Q: The target is PhnH, a subunit of alpha-D-ribose 1-methylphosphonate 5-triphosphate synthase from Bacillales.

Target sequence: METVHFTQRTFRTLMDCFARPGSKGTLQTLHSIEGLYSETLSVLMTLFDGEISFQAVDDSKRLHQELRQWTGAKVEDFHEADFIVVPANANKEQLLKVLEVVKIGNLIDPQQSATIVMELPQQSKEVVYQLTGPGILHKELVELGLSPDILVLRAMRNREFPLGVDVILIDENGEVLALPRTTKLEEVKS

Starting minibinder: MSEKEKLKKEFRERLEDLEKALKEIAEKYPDSFFVKLFGKSAKRVLKELEKLIKEESLNPDEIKKKFSELFDLWDDTEEKFLEKLKEFDKY

In silico complex, binder last:
Amino acid sequence: METVHFTQRTFRTLMDCFARPGSKGTLQTLHSIEGLYSETLSVLMTLFDGEISFQAVDDSKRLHQELRQWTGAKVEDFHEADFIVVPANANKEQLLKVLEVVKIGNLIDPQQSATIVMELPQQSKEVVYQLTGPGILHKELVELGLSPDILVLRAMRNREFPLGVDVILIDENGEVLALPRTTKLEEVKS
Amino acid sequence: MSEKEKLKKEFRERLEDLEKALKEIAEKYPDSFFVKLFGKSAKRVLKELEKLIKEESLNPDEIKKKFSELFDLWDDTEEKFLEKLKEFDKY
Repeated sequence: METVHFTQRTFRTLMDCFARPGSKGTLQTLHSIEGLYSETLSVLMTLFDGEISFQAVDDSKRLHQELRQWTGAKVEDFHEADFIVVPANANKEQLLKVLEVVKIGNLIDPQQSATIVMELPQQSKEVVYQLTGPGILHKELVELGLSPDILVLRAMRNREFPLGVDVILIDENGEVLALPRTTKLEEVKS
Repeated sequence: MSEKEKLKKEFRERLEDLEKALKEIAEKYPDSFFVKLFGKSAKRVLKELEKLIKEESLNPDEIKKKFSELFDLWDDTEEKFLEKLKEFDKY
């Protein structure tokens, strides 16, 4: 009973973030796990169950085993996994390769696509992005500690609507931001 | 049939109505990530309702209270989903 109220609050925060891309939500935490922000675990406890699969951009067997124990989710290869977990210390070169292979759905069921849950590293260099798309009145300027290289690959995977992937970003302060596949991001260069 | 068994039967019928409503919403909005989020949230509530139907240690007043809380949570979840879907589709 108390766990379902916790996950419902997390679902509400995620829905708010997806409805207004670029807006930030604040996550509550119940538990902690080594190798992830506690707020990331809150998202995974909410979204994972025994009917879904995941893969982490991490070489540690410990993280996979703990996530299976917390959630009952299955581990699958990157090209088949429903969720991709990207820890803050994930290797960027590996992440770029993973983004090339994650599933993007099909025209019959575009939601058979990967959802990427990505942590923003501490002290990462923030880049200013202009966001446009559904849920955004005109444009939104957002500072993100997210490399333009990652967003270029995301854009490539999302180039043929309705196919693509959705991204959930979680920072070190426990704030969450959503990038639906329909949101376009452009780097604002000085 | 006991009061407890009559309550559980009534609530199972409501649970079946909610499962049908979930399926109808999923069919109406098949391309939306909001449907994916709503579906997961709704399934968690349905799982708790099923657990409560099978629970044997609670008296009828406790059962009734817990079902009321879960049905209220479902209504809040559905209302929130529809509200946010409309916000997303505006621009």

A: All structures and outcomes here come from prediction, not measurement, and real binding may differ.

Q: Is the mutant with S41A, L73Y and F88V predicted to bind less or more avidly than the starting design?

A: Far less avidly, with no reliable binding mode. In the parent sequence, Ser41 hydrogen-bonds to the target's Gln8, Leu73 rests on its Val4, His5 and Gln8, and Phe88 covers its Ala19 and Pro134. Three contact sites change together, so the cause is unclear.

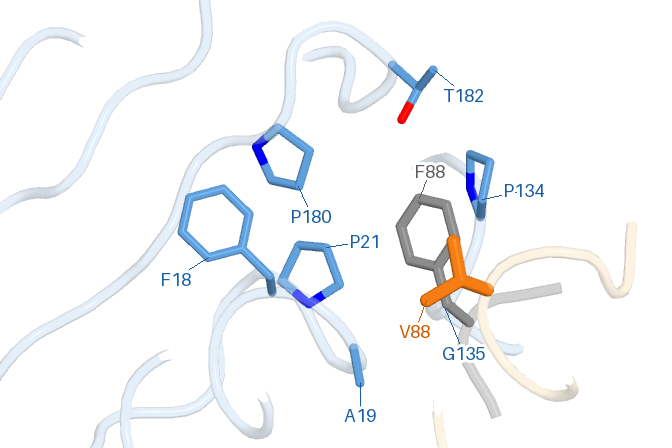
F88V near the target's Ala19, Pro134 and Gly135, with the old side chain gray, the new one orange and target residues blue. In every panel, a dashed line is a polar contact in that particular model; the discussion ignores those that don't recur across predictions.

Q: Are D76W and F88G modelled as harmful or helpful?

A: Very harmful, and the complex is again uncertain. The binder's Asp76 only grazes the target's Arg12, whereas glycine at 88 removes a whole ring from the interface. That loss is a plausible cause, though the bulky tryptophan may contribute.

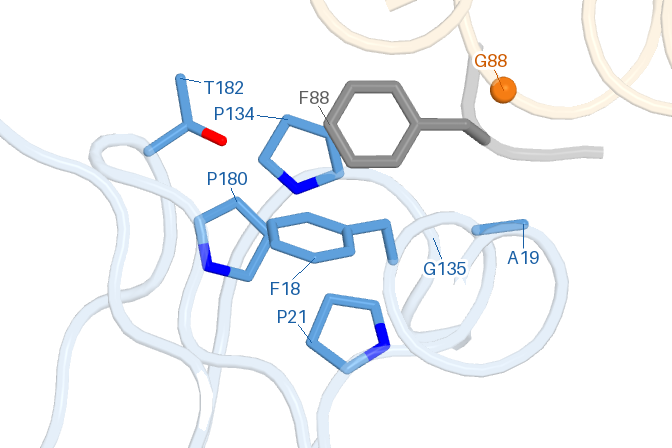
F88G beside the target's Ala19, Pro134 and Gly135.

Q: Does L70Q make the binder stick better in the model?

A: No, predicted binding is much worse, with no dependable placement. The binder's Leu70 touches only the target's Met1, which hardly explains so large an effect. Perhaps leucine also supports the binder's helical bundle in a way polar glutamine cannot.

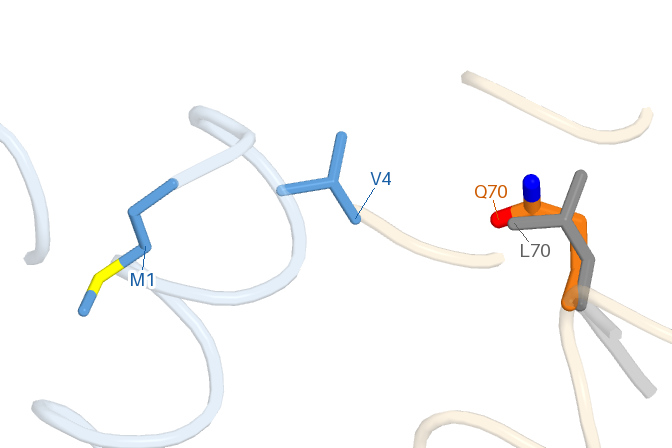
L70Q near the target's Met1 and Val4.

Q: With D31S, L37W and E87Q, does predicted binding drop?

A: Yes, it drops. The binder's Leu37 nestles among the target's Phe11, Leu14, Met15 and Phe18. Tryptophan lies against Leu47 and Phe83 instead, suggesting it is too large for that hollow. Gln87 also gives up a salt bridge to the target's Arg20, and residue 31 trades a backbone hydrogen bond with Gln111 for contact with Arg181. Any of these could matter.

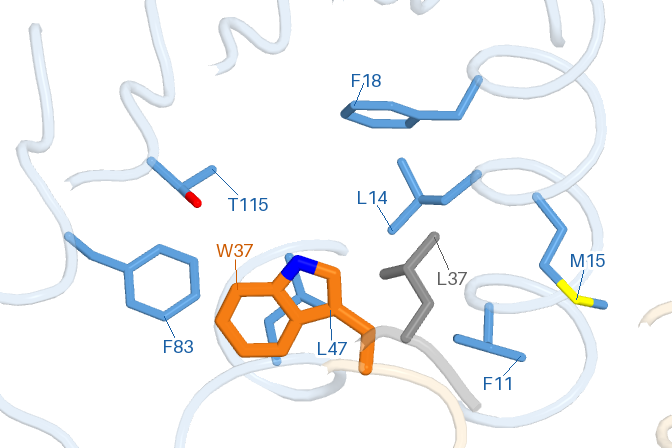
L37W among the target's Phe11, Leu14, Met15, Phe18, Leu47 and Phe83.

Q: Weaker or stronger in the prediction: the binder with D31G, K40F and S41M?

A: Stronger, and this mutant becomes the parent sequence. Phe40 loses lysine's bonds to the target's Leu47 backbone and Asp49, but extends its packing to Ile52 and Phe83. Met41 gives up hydrogen bonds to the target's Gln8 while staying on Phe11. Gly31 bonds through its backbone to the target's Arg181, and the binder's Pro30 gains contact with Pro162. More nonpolar contact or a better seated loop could explain the gain.

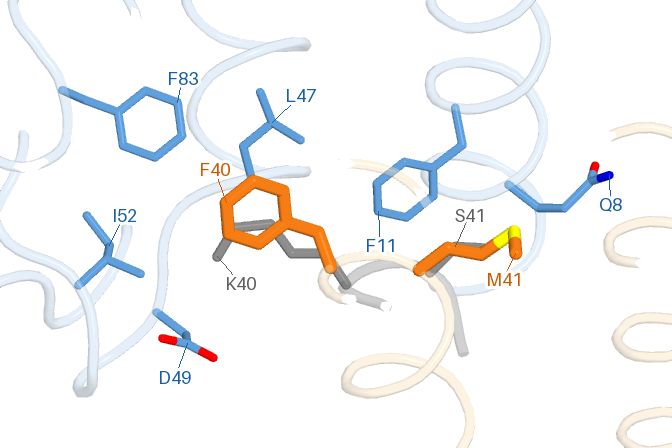
K40F and S41M near the target's Gln8, Phe11, Leu47, Asp49, Ile52 and Phe83.

Q: Should the mutant with S32N, K47R and F81Y bind less or more avidly?

A: Far less avidly, by prediction, and the contacts do not show why. Asn32 adds a backbone hydrogen bond to the target's Gln111, Arg47 keeps the salt bridge to its Asp49, and Tyr81 stays on its Met15. The binder's Lys80 does lose touch with the target's Arg12.

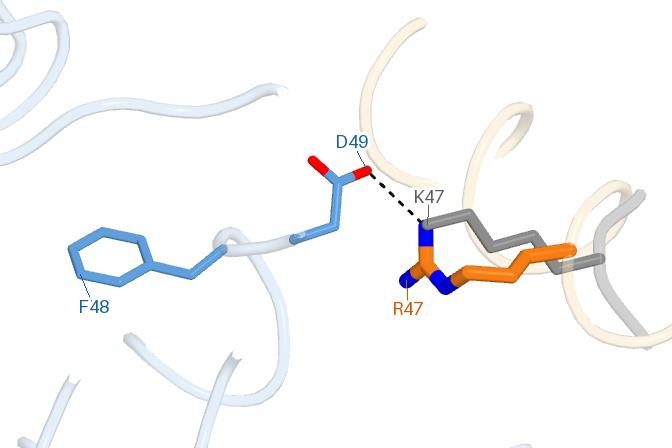
K47R beside the target's Phe48 and Asp49.

Q: Are M41K and E48R expected to harm or help the complex?

A: To harm it greatly. Lys41 hydrogen-bonds to the target's Gln8 but brings a charge next to its Phe11, where neutral methionine probably sits more comfortably. Arg48 all but leaves the target's Val4, and the binder's Lys43 loses a salt bridge to Asp49. The two mutations' effects cannot be separated.

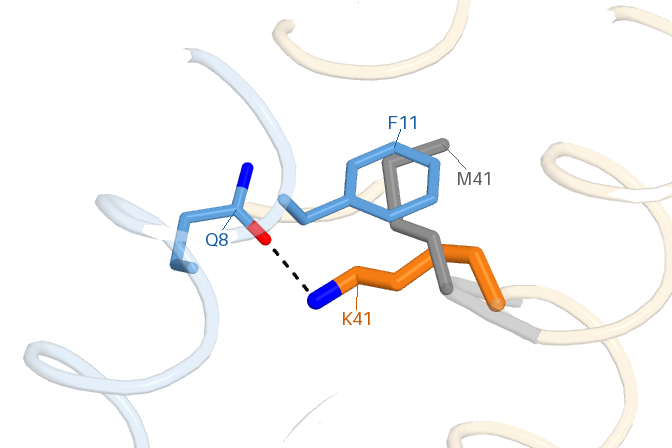
M41K beside the target's Gln8 and Phe11.

Q: Do K36P, F88Y and Y91S improve the modelled binding?

A: No, they make it worse. Pro36 loses lysine's hydrogen bonds to the target's Ser113 and may distort the binder's helix. Tyr88 still covers the target's Ala19 and Pro134 but loses a backbone hydrogen bond to Gly135. Ser91 touches only Gly135, where tyrosine also reaches Arg20, Ile136 and Leu137. Proline is a reasonable suspect, though it is not tested alone.

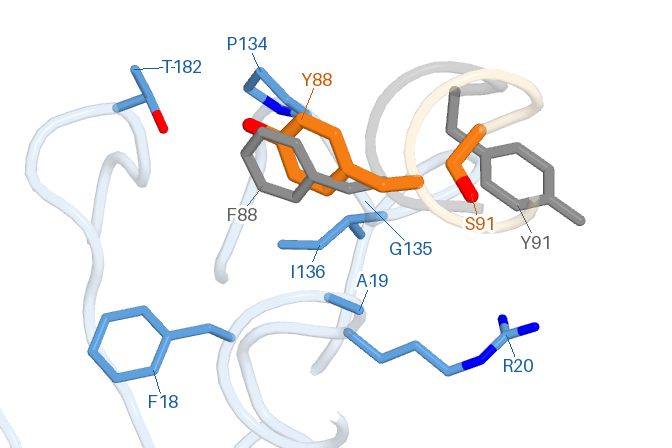
F88Y and Y91S near the target's Ala19, Arg20, Pro134, Gly135 and Ile136.

Q: Judge the mutant with E48L and K80E: does computed binding drop?

A: Yes, it drops. Leu48 lies on the target's Val4 just as glutamate does. Glu80 forms a salt bridge with the target's Arg12 but also approaches its Asp16, so repulsion may offset the new attraction. Either mutation could be responsible.

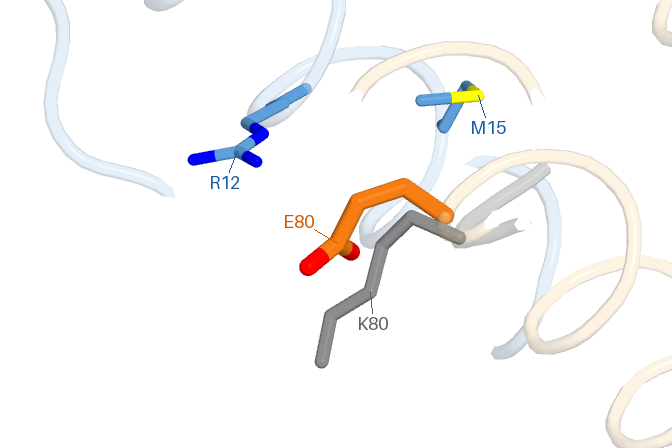
K80E near the target's Arg12 and Met15.

Q: Weaker or stronger: the modelled complex with L73I?

A: Neither, so the parent sequence stays. Isoleucine meets the same target residues as leucine, Val4, His5 and Gln8. This site appears to accept either shape of a medium-sized aliphatic side chain.

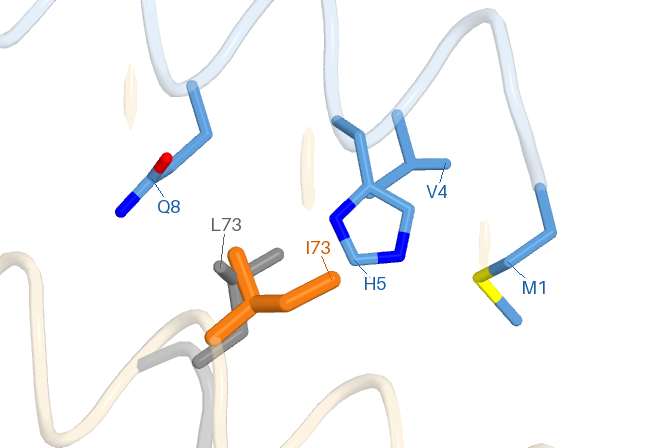
L73I against the target's Val4, His5 and Gln8.

Q: Is the F34M mutant predicted to bind less or more avidly?

A: More avidly, and it is the new parent sequence. Methionine keeps phenylalanine's contacts with the target's Phe18 and Ala19 and adds Met15. Its flexible chain probably fits this nonpolar surface better than a rigid ring. Neighbours adjust too: the binder's Phe33 reaches the target's Leu47 and Met41 reaches Thr7, while Phe40 leaves Phe11.

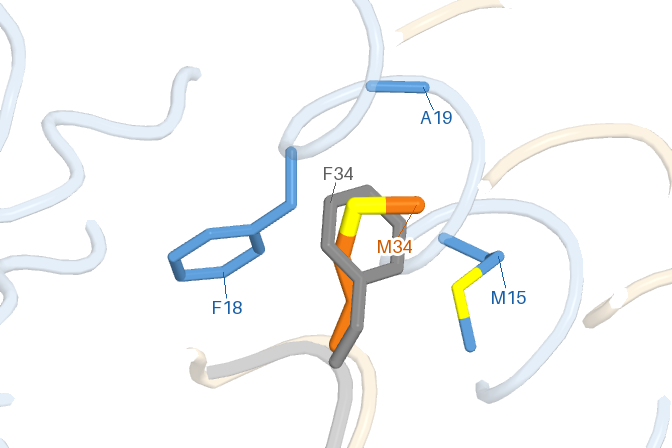
F34M against the target's Met15, Phe18 and Ala19.

Q: Do G31Y and E48G come out as harmful or helpful?

A: Very harmful, in the model. Tyr31 loses the backbone bond to the target's Arg181 and takes over Phe161 and Pro162 from the binder's Pro30, so the ring seems to displace an existing contact. Gly48 no longer reaches the target's Val4 and may also loosen the binder's helix.

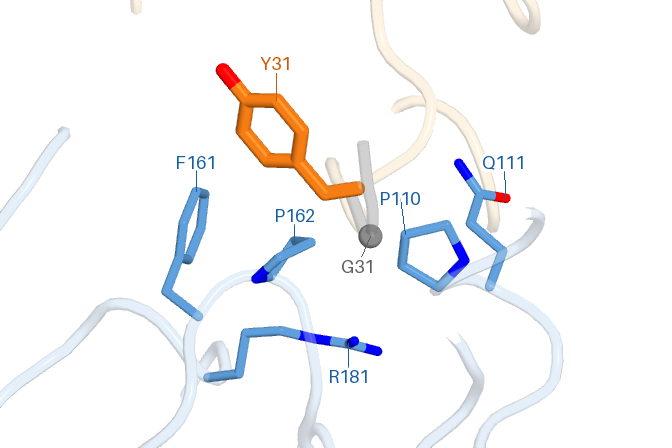
G31Y near the target's Gln111, Phe161, Pro162 and Arg181.

Q: Are F40R and Y91N expected to make the binder stick better?

A: Yes, predicted binding improves, and both pass into the parent sequence. Arg40 leaves the target's Ile52 and Phe83 but still lies along Leu47, hydrogen-bonds to its backbone and forms a salt bridge with Asp49, as the binder's Lys43 loses its own. Asn91 keeps only the target's Gly135, so tyrosine's wider contacts seem dispensable. Arginine's mix of packing and polar bonds may drive the gain, but it is not isolated.

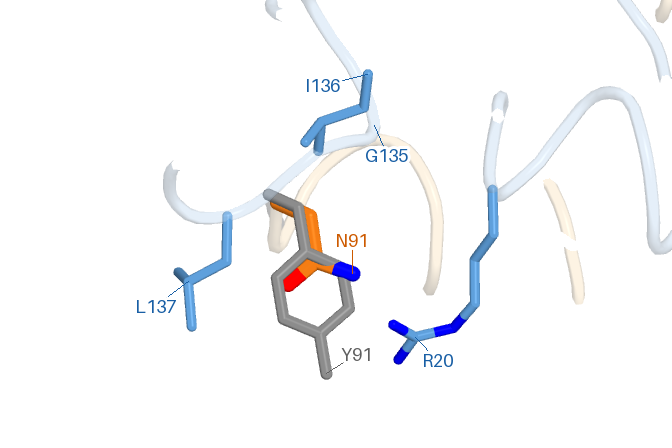
Y91N near the target's Arg20, Gly135, Ile136 and Leu137.

Q: With F33L, K36Y and K43I, does binding drop in the prediction?

A: Yes, steeply. The smaller Leu33 keeps the target's Phe18 and Ile168 but loses Leu47, Thr115 and Asp166. Tyr36 abandons backbone partners at the target's Gln111 and Ser113 and bonds to the Leu47 backbone, which the binder's Arg40 releases. Ile43 has no lasting contact, though lysine there has little. Disruption around 33 and 36 seems the likelier cause.

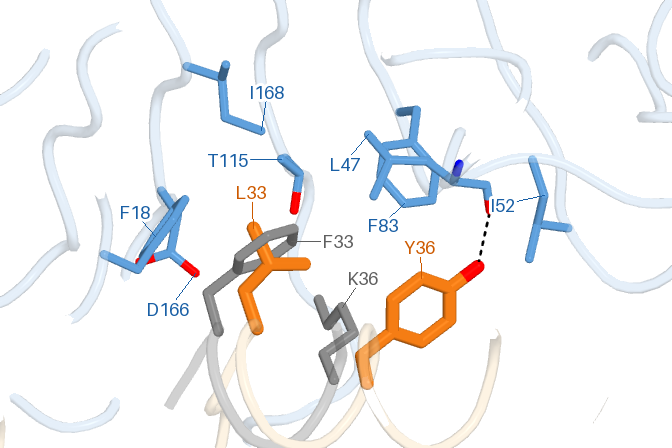
F33L and K36Y near the target's Phe18, Leu47, Phe83, Thr115, Asp166 and Ile168.

Q: Weaker or stronger, as computed: the binder with G31D, S32T and E69V?

A: Neither, and the parent sequence is kept. Asp31 bonds to the backbone of the target's Gln111 instead of to Arg181, but sits near the like-charged Asp109. Thr32 loses a backbone bond to Gln111, and the binder's Pro30 leaves Phe161 and Pro162. Residue 69 scarcely meets the target either way. Gains and losses appear to cancel.

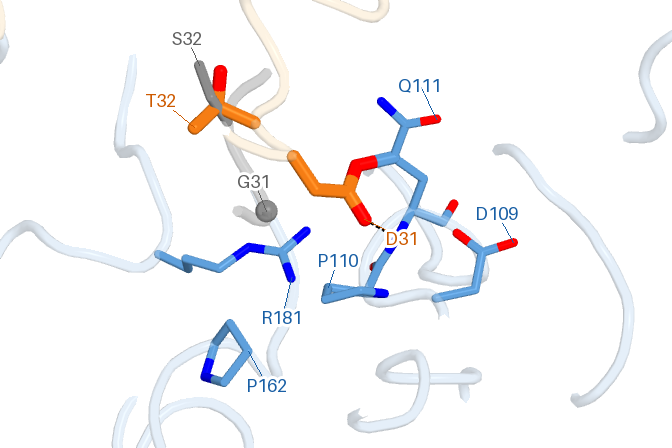
G31D and S32T near the target's Asp109, Pro110, Gln111, Pro162 and Arg181.

Q: Which design is best overall?

A: The one carrying D31G, F34M, K40R, S41M and Y91N. It has a confidently modelled interface and is predicted to bind far better than the start.

Final sequence: MSEKEKLKKEFRERLEDLEKALKEIAEKYPGSFMVKLFGRMAKRVLKELEKLIKEESLNPDEIKKKFSELFDLWDDTEEKFLEKLKEFDKN

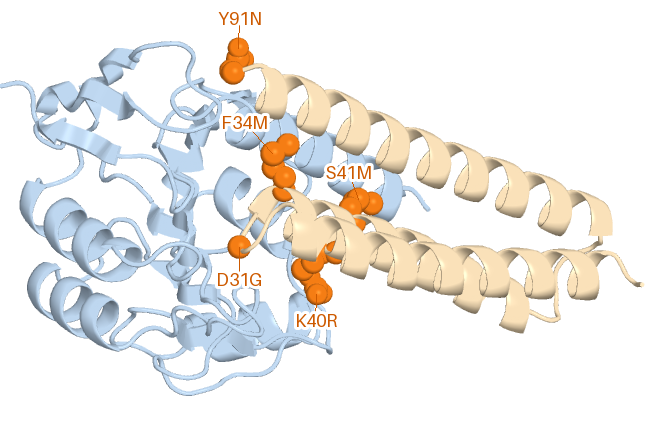
The final complex, with the target pale blue, the binder pale orange and side chains that differ from the start as orange spheres.

Q: What does this target want from a binder?

A: The predictions favor a closely fitted nonpolar face over the target's Phe11, Leu14, Met15, Phe18 and Ala19, supplied by the binder's Phe33, Met34, Leu37 and Met41. Methionine at 34 has the clearest support. Along the next helix, they favor leucine at 70, leucine or isoleucine at 73 and phenylalanine at 88.

Around that face, they favor long polar side chains. The binder's Lys36, Arg40 and Arg44 bond to target backbone, Arg40 and Lys47 pair with the target's Asp49, Lys80 and Lys84 with its Asp16, and Glu87 with its Arg20.

They disfavor glutamine at 70. Less certainly, since these mutations come in groups, they argue against bulky rings at 31, 36 or 37, proline at 36, a charge at 41, an acid at 80, shrinking 33 or 88, and replacing Glu48.